# An antibody Fv against a helix-turn-helix regulator

An arginine at the end of a target helix stands out in this site: in the starting design, it hydrogen-bonds to two neighboring residues of one antibody loop. The target is a helix-turn-helix transcriptional regulator from Alphaproteobacteria. All structures and binding outcomes here are a computer model's predictions, not measurements.

Target sequence: MAKREIPSTKRILARNLRQLRLARGFSQDDLAAEAGLRQALISAIEVGTANPTLDSLDRVASALKIDLSILLDRAAR

Starting Fv: VH: QVQLQESGPGLVKPSQTLSLTCSFSGFSLDNGNVILGWIRQPSGKGLEWLAHIFYEDRKHYNPSLKSRLTISKDTSKNQVSLKITSVTAADTAVYFCAHIEFPYAESDYWGQGTLVTVSS VL: DIQMTQSTSSLSASVGDRVTITCRASQSIADDLNWYQQKPGKAVKLLIYYADNLASGVPSRFSGSGSGTDYTLTISSLQQEDFATYFCQQIYTSRLTFGQGTKLEIK

Predicted structure:
Amino acid sequence: MAKREIPSTKRILARNLRQLRLARGFSQDDLAAEAGLRQALISAIEVGTANPTLDSLDRVASALKIDLSILLDRAAR
Amino acid sequence: QVQLQESGPGLVKPSQTLSLTCSFSGFSLDNGNVILGWIRQPSGKGLEWLAHIFYEDRKHYNPSLKSRLTISKDTSKNQVSLKITSVTAADTAVYFCAHIEFPYAESDYWGQGTLVTVSS
Amino acid sequence: DIQMTQSTSSLSASVGDRVTITCRASQSIADDLNWYQQKPGKAVKLLIYYADNLASGVPSRFSGSGSGTDYTLTISSLQQEDFATYFCQQIYTSRLTFGQGTKLEIK
């Protein structure tokens, strides 16, 4: 069997961002507009291919009205 | 502790409007991590999602029923309501309200359901 | 909308059997899938969230697996209290949708 990998930070961020965005009923465009970011960046984060800056993550957290730490929280497994 | 309880009319005549209320406790819809929705189940059939209401009063409806559905909330009463217009026998079902909390979807609670029968 | 398909609507099995129930999404849903149990006249109970995480208070004989579009709920040793209808649900989009359900009947 393939070894089960520890989830990367990008995978954790992707899942948490998608779930928090959906919990607010936001499209990717809605979140991008609220955060002052491009929709393409939101999409890339949620696919797990982006390496966003801390400033971008601060903007996302602010738009979602959460602490940044929640975006990186590994609690959901 | 999260609790949800549906209330409804029990019996509704065809062509009337069905009104349902979900009374809840143990969470707040002003919490951006929580959605509350309505699901129904006709006897012997599957679950059919109807509508969700989100933080800041965003609303999503099942597209096949959208023209007949209205979901609303009253945060001062801890209630969410659903109206279904122009009912027929096909709307006979058990109606559930359910709560999902994100990103930790392990907290997912449903009410006991309330039967609504559409009959002359 | 993402359609969720449970190809088996009814399944008969005996106490002690290993049972699998499948669910297919019309597009990849990145493990954003829950499984629910419904017994006649009872509230719906969450069994599995995020494809393979066991919900609190659910017996360890239940497990979930799968990825992409194909997901499976497994009951490793069927108990008498497990006859029920089982539903999958995608939580990948804001328009949450359910499979049609699989009714598990004990022979």
């Amino acid at each position: 069997m393939a070894k089960r990998e520890i989830p990367s930070t990008k995978r954790i961020l992707a899942r948490n961002l998608r779930q928090l965005r959906l919990a607010r009923g936001f499209s990717q465009d809605d979140l991008a507009a609220e955060a002052g970011l491009r929709q393409a960046l939101i999409s890339a984060i949620e696919v797990g291919t982006a390496n966003p800056t801390l400033d971008s993550l601060d903007r996302v957290a602010s738009a979602l009205k959460i602490d940044l730490s929640i975006l990186l929280d590994r609690a959901a497994r | 502790q999260v609790q949800l309880q549906e209330s409804g009319p029990g019996l509704v005549k065809p062509s009337q409007t069905l009104s349902l209320t979900c009374s809840f406790s143990g969470f707040s819809l002003d919490n951006g991590n929580v959605i509350l929705g309505w699901i129904r189940q006709p006897s012997g059939k599957g679950l059919e999602w109807l509508a969700h209401i989100f933080y800041e009063d965003r609303k999503h409806y099942n597209p096949s029923l959208k023209s007949r559905l209205t979901i609303s909330k009253d945060t001062s009463k801890n209630q969410v309501s659903l109206k279904i217009t122009s009912v027929t026998a096909a709307d006979t079902a058990v109606y559930f309200c359910a709560h999902i909390e994100f990103p930790y979807a392990e907290s997912d609670y449903w009410g006991q359901g309330t039967l609504v029968t559409v009959s002359s | 909308d993402i359609q969720m398909t449970q190809s088996t609507s009814s399944l008969s099995a005996s106490v002690g059997d290993r049972v699998t129930i499948t669910c297919r999404a019309s597009q990849s849903i990145a493990d954003d899938l829950n499984w629910y149990q419904q017994k006649p006249g009872k509230a719906v109970k969450l069994l599995i969230y995020y494809a393979d995480n066991l919900a609190s208070g659910v017996p360890s004989r239940f497990s979930g697996s799968g990825s992409g579009t194909d997901y499976t709920l497994t009951i490793s040793s069927l108990q008498q209290e497990d006859f029920a209808t089982y539903f999958c649900q995608q939580i990948y989009t804001s328009r949450l949708t359910f499979g049609q359900g699989t009714k598990l009947e004990i022979k």

HC and LC mark the binder's heavy and light chains, and unprefixed residues belong to the target. Numbering is sequential along each chain. Each variant is made from and compared with the parent, the best design so far.

## The light chain against the helix

What does LC I91L+T93L do in CDR-L3? The variant is predicted to bind worse. In the parent, LC I91 grazes Q19 and L22, and LC T93 grazes L22. The model cannot place the variant reliably, so a poor fit of one or both leucines is only an inference.

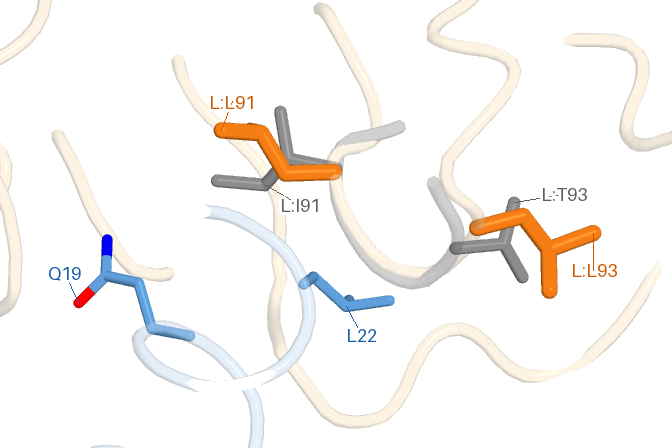
LC I91L+T93L is shown near Q19 and L22, with old side chains gray, new ones orange and target residues blue. Only one of the repeated predictions is pictured each time, with dashes for its possible hydrogen bonds; some don't hold up in repeat predictions, and the text doesn't count them.

How does LC Y50Q+S94G fare? It is a poorer predicted binder. LC Y50 in CDR-L2 lies against R15 and Q19, while LC S94 in CDR-L3 just reaches L22. The new contacts are uncertain, but giving up a broad aromatic face or loosening a loop with glycine could each be costly.

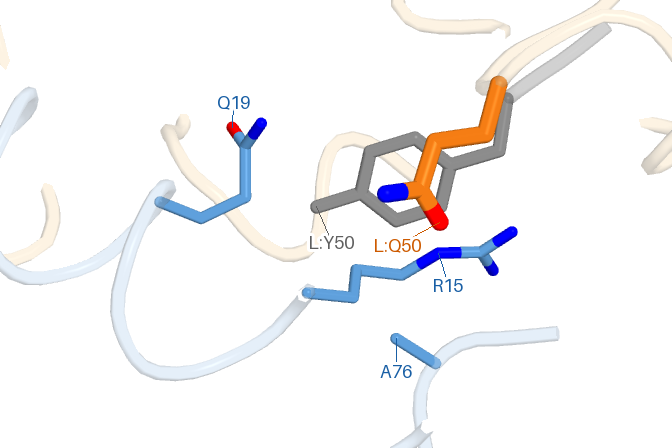
LC Y50Q, overlaid on the parent's pose, appears with R15, Q19 and A76.

## CDR-H2 and the light-chain rim

What follows from HC F54N? Predicted binding is about the same, and the parent stays. The phenylalanine rests on A23, R24 and G25, whereas asparagine only brushes the first two. CDR-H1 loses its hydrogen bonds to R24, but HC E56 gains a salt bridge to it, HC N33 meets L20 and HC P103 meets I70. These shifts may offset one another.

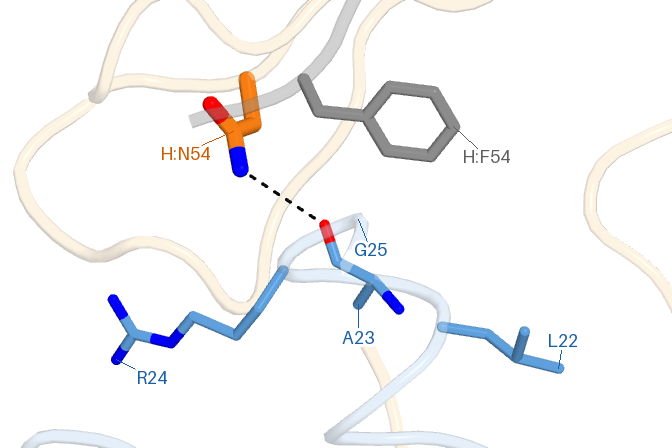
HC F54N is drawn beside L22, A23, R24 and G25.

Does LC A30Y in CDR-L1 change the prediction? The variant is about as likely to bind, by the model, and is not kept. The alanine makes only glancing contact with R18, and nothing shows the larger tyrosine finding a settled place.

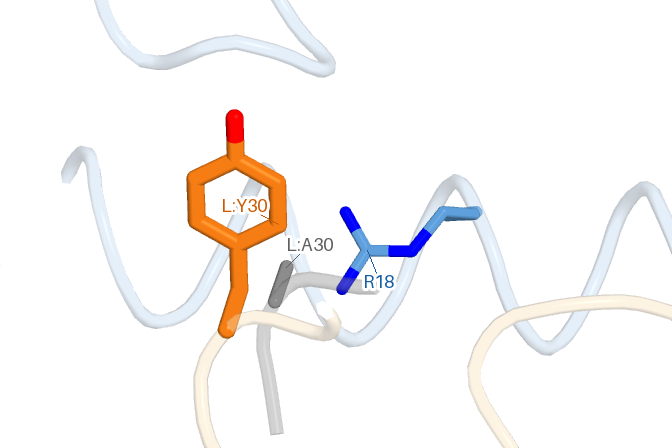
LC A30Y is shown with R18.

What about LC Y49K, in the framework? It is computed to be neutral, so the parent remains. The tyrosine has no lasting target contact in this parent, which may leave little to lose. The lysine's placement is uncertain.

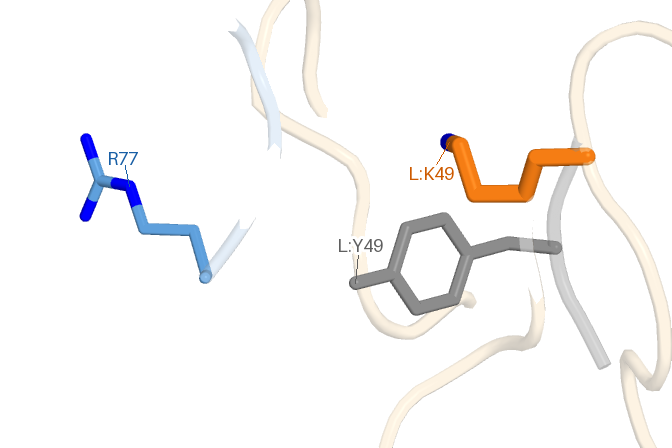
LC Y49K appears alongside R77.

## The loops around target R24 and R18

How does HC G32R+N33D in CDR-H1 compare? The pair is computed to be unfavorable. Both original residues hydrogen-bond to R24, the glycine through its backbone, and the variant yields no dependable structure. Two new charges may be hard to accommodate near hydrophobic L20, though neither can be blamed alone.

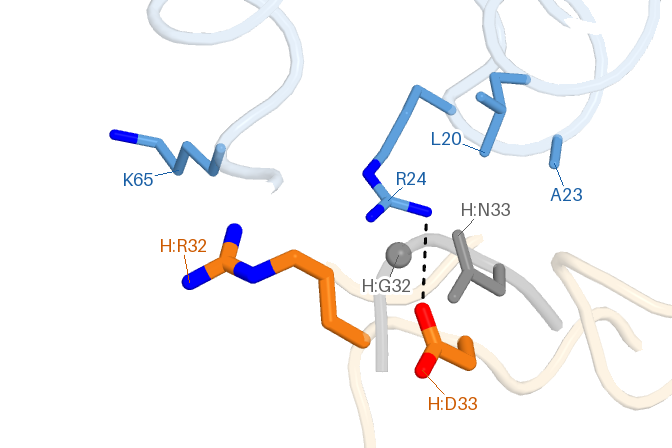
HC G32R+N33D is drawn with L20, A23, R24 and K65.

What is the effect of HC F54W? This variant is predicted to bind worse. The model finds no clear arrangement to succeed phenylalanine's packing on A23, R24 and G25. Since the smaller asparagine is tolerated, tryptophan may simply be too bulky for the end of this helix.

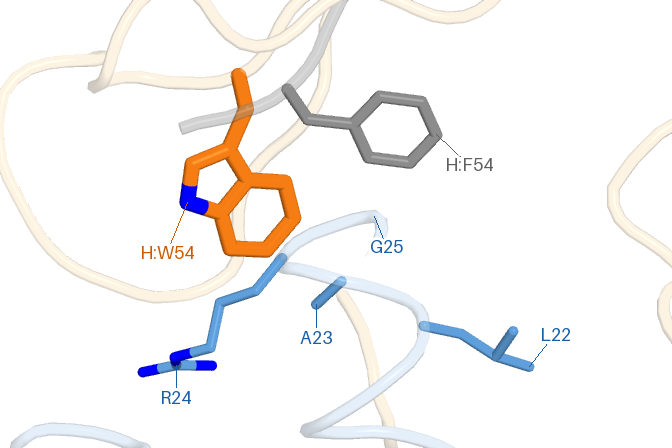
HC F54W, superimposed on the parent's pose, is shown with L22, A23, R24 and G25.

Where does LC D31S+Y92T stand? It is less likely to bind, by the model. LC D31 has no regular partner on the target, but LC Y92 lies against R18. Threonine cannot cover an arginine as an aromatic ring can, a plausible cause, although the replacements come together and their contacts are unresolved.

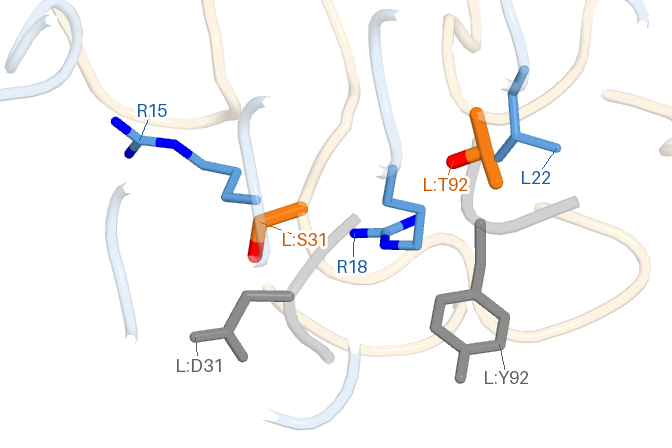
LC D31S+Y92T appears near R15, R18 and L22.

And HC G32E on its own? The result is a poorer predicted binder. Glycine's backbone bonds to R24, while the glutamate cannot be positioned with confidence. An acid might seem suited to nearby R24 and K65, but a long, charged side chain may fit this spot badly.

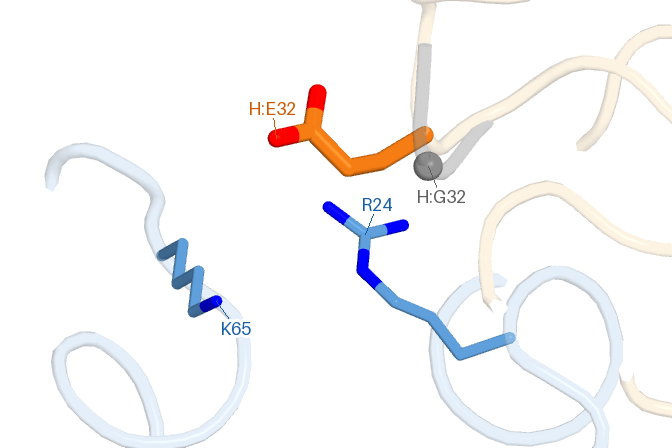
HC G32E is shown with R24 and K65.

## CDR-H1 and CDR-H3

How does HC I35L+Y104F turn out? It is computed to be unfavorable, leaving the starting design as parent. HC I35 sits against A23, and HC Y104 rests on A75 and hydrogen-bonds to D73. Phenylalanine lacks the hydroxyl suited to such a bond, and leucine branches differently from isoleucine. Without a trustworthy pose, either could be responsible.

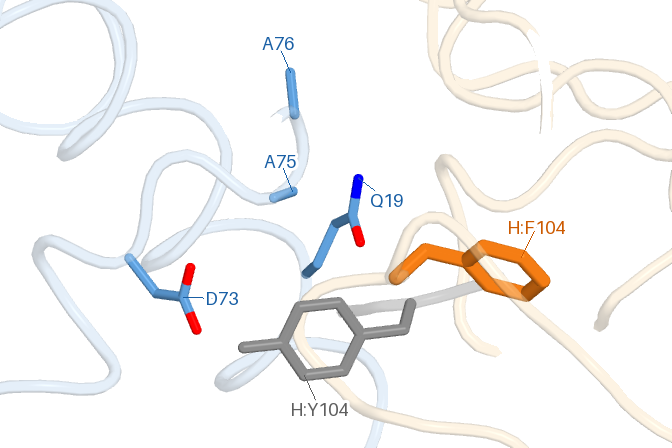
HC Y104F is drawn among Q19, D73, A75 and A76.

What does HC N33M+I100M do? The variant is predicted to bind far better and becomes the parent. HC M33 trades asparagine's hydrogen bond to R24 for packing against L20 and I70, while HC position 100 has no persistent target contact before or after. HC I35 gains L22, and HC Y55 settles against R24 and K65, although HC G32 loses its bond to R24 and HC P103 leaves Q19.

Flexible, nonpolar methionine covering a hydrophobic patch is the likeliest explanation. Neither replacement is tested alone, however, and HC M100 could contribute by shaping CDR-H3.

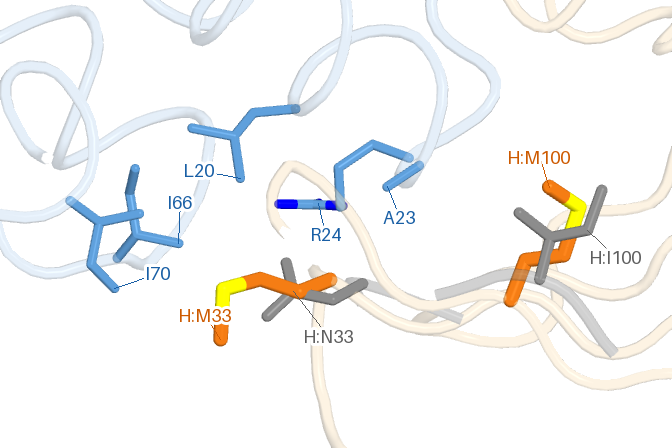
HC N33M+I100M is shown with L20, A23, R24, I66 and I70.

Does HC D108T in CDR-H3 make a difference? It gives a better predicted binder and is carried forward. Neither aspartate nor threonine keeps contact with the target, so the contacts do not explain the gain.

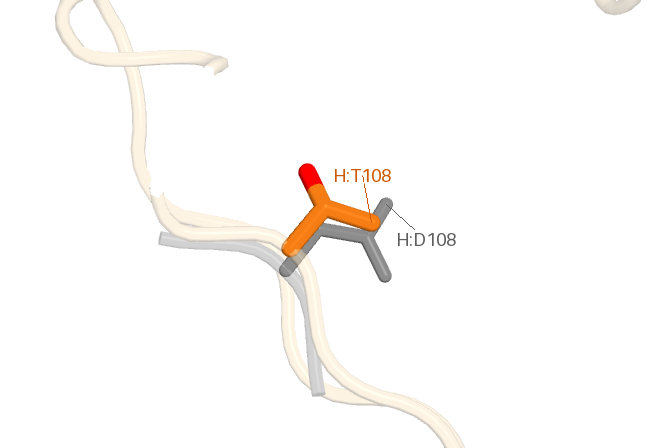
HC D108T is shown with no target residue close enough to draw.

## Beside target K65

What happens with HC E56Q in CDR-H2? Predicted binding is roughly unchanged, and the glutamate stays. In this parent it forms salt bridges with R24 and K65, both of which neutral glutamine only skims. Such bridges may earn little more than the cost of drawing their charges out of water.

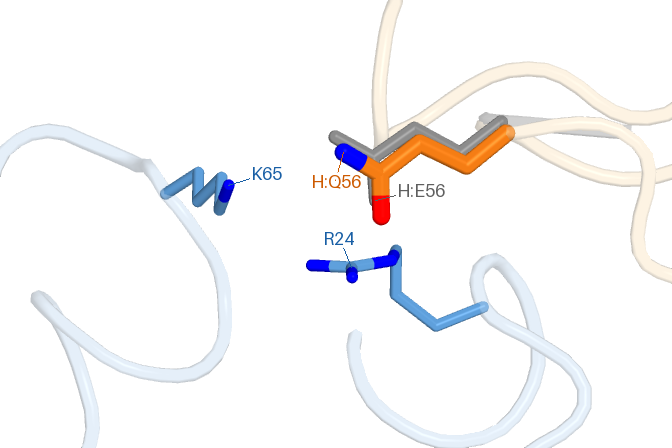
HC E56Q appears next to R24 and K65.

How does HC G32P fare? The variant is more likely to bind, by the model, and becomes the parent. The glycine by now only grazes L20, A23 and R24, whereas proline packs against K65 and I66. Elsewhere, LC N53 gains a hydrogen bond to the R77 backbone. A compact, nonpolar ring may fill the space and steady the loop in a way the charged residues, tried in an earlier parent, do not.

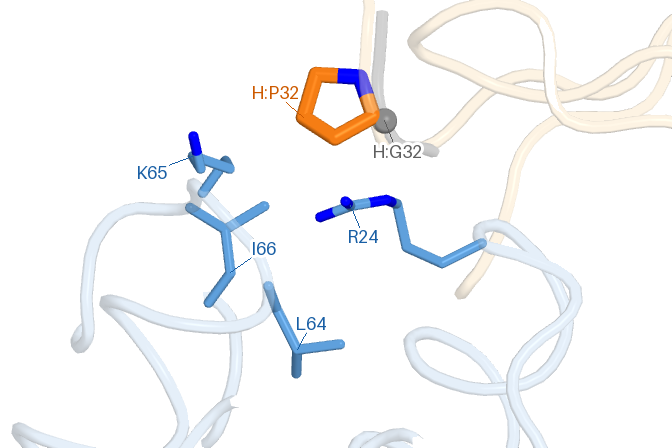
HC G32P is drawn with R24, L64, K65 and I66.

## CDR-L2 and the target's termini

What comes of LC N53S? It is computed to be neutral and is not adopted. Asparagine rests on A76 and bonds to the R77 backbone, while the shorter serine hardly reaches R77. LC D52 gains a salt bridge to R77, HC P103 and HC Y104 shift from A75 to A76, and LC Y49 loses A76. The target's tail seems able to exchange partners at little cost.

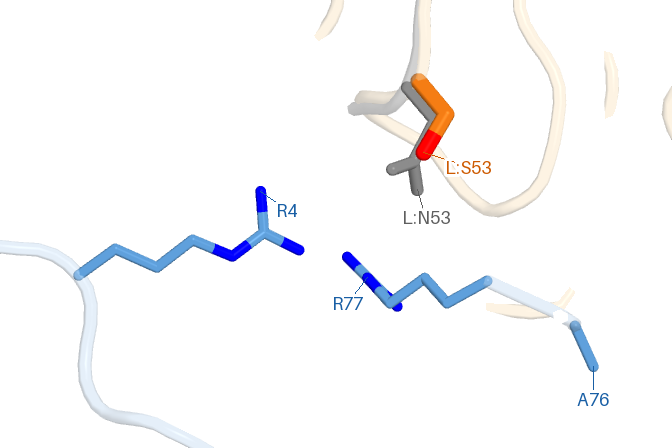
LC N53S is shown near R4, A76 and R77.

How does LC D52I compare? It is predicted to bind about as well, so the parent holds. A salt bridge with R4 gives way to faint contact with R77, suggesting that this peripheral charge pair contributes little.

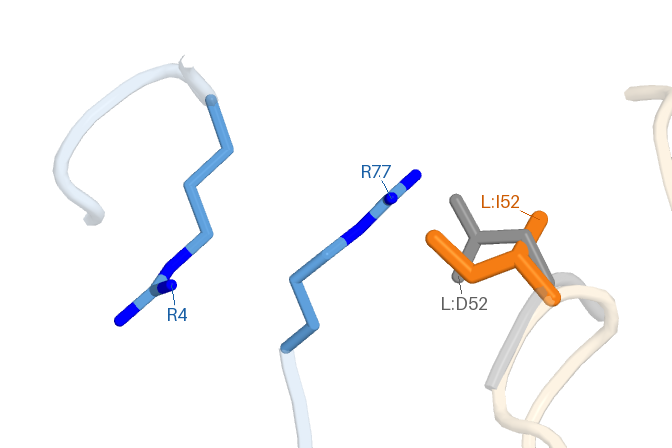
LC D52I appears with R4 and R77.

## The whole interface

The best design overall carries HC G32P+N33M+I100M+D108T and an unchanged light chain. It is predicted to bind far better than the start, and its interface is modelled with confidence.

Final Fv: VH: QVQLQESGPGLVKPSQTLSLTCSFSGFSLDNPMVILGWIRQPSGKGLEWLAHIFYEDRKHYNPSLKSRLTISKDTSKNQVSLKITSVTAADTAVYFCAHMEFPYAESTYWGQGTLVTVSS VL: DIQMTQSTSSLSASVGDRVTITCRASQSIADDLNWYQQKPGKAVKLLIYYADNLASGVPSRFSGSGSGTDYTLTISSLQQEDFATYFCQQIYTSRLTFGQGTKLEIK

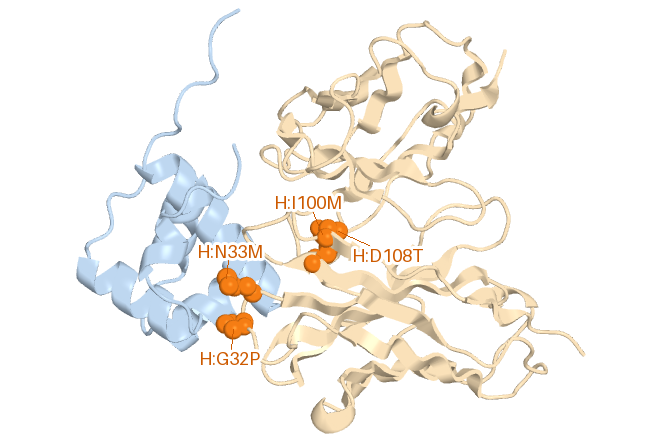
The whole final complex shows the target in pale blue, the binder in pale orange and the side chains that differ from the start as orange spheres.

The predictions favor nonpolar cover for the target's L20, I66 and I70, with compact proline at HC 32 and methionine at HC 33, the latter tested only alongside HC M100. Away from the contacts, they prefer threonine to aspartate at HC 108.

They also favor keeping aromatic faces against the helix arginines, LC Y50 on R15 and LC Y92 on R18, along with HC I35 on L22 and A23 and the HC Y104 hydrogen bond to D73. That evidence comes from paired replacements. The salt bridges of HC E56 and LC D52 and the hydrogen bond of LC N53 each appear dispensable.

By the model, the things to avoid are new charges at HC 32 and 33, tryptophan's bulk at HC 54, and paired leucines at LC 91 and 93.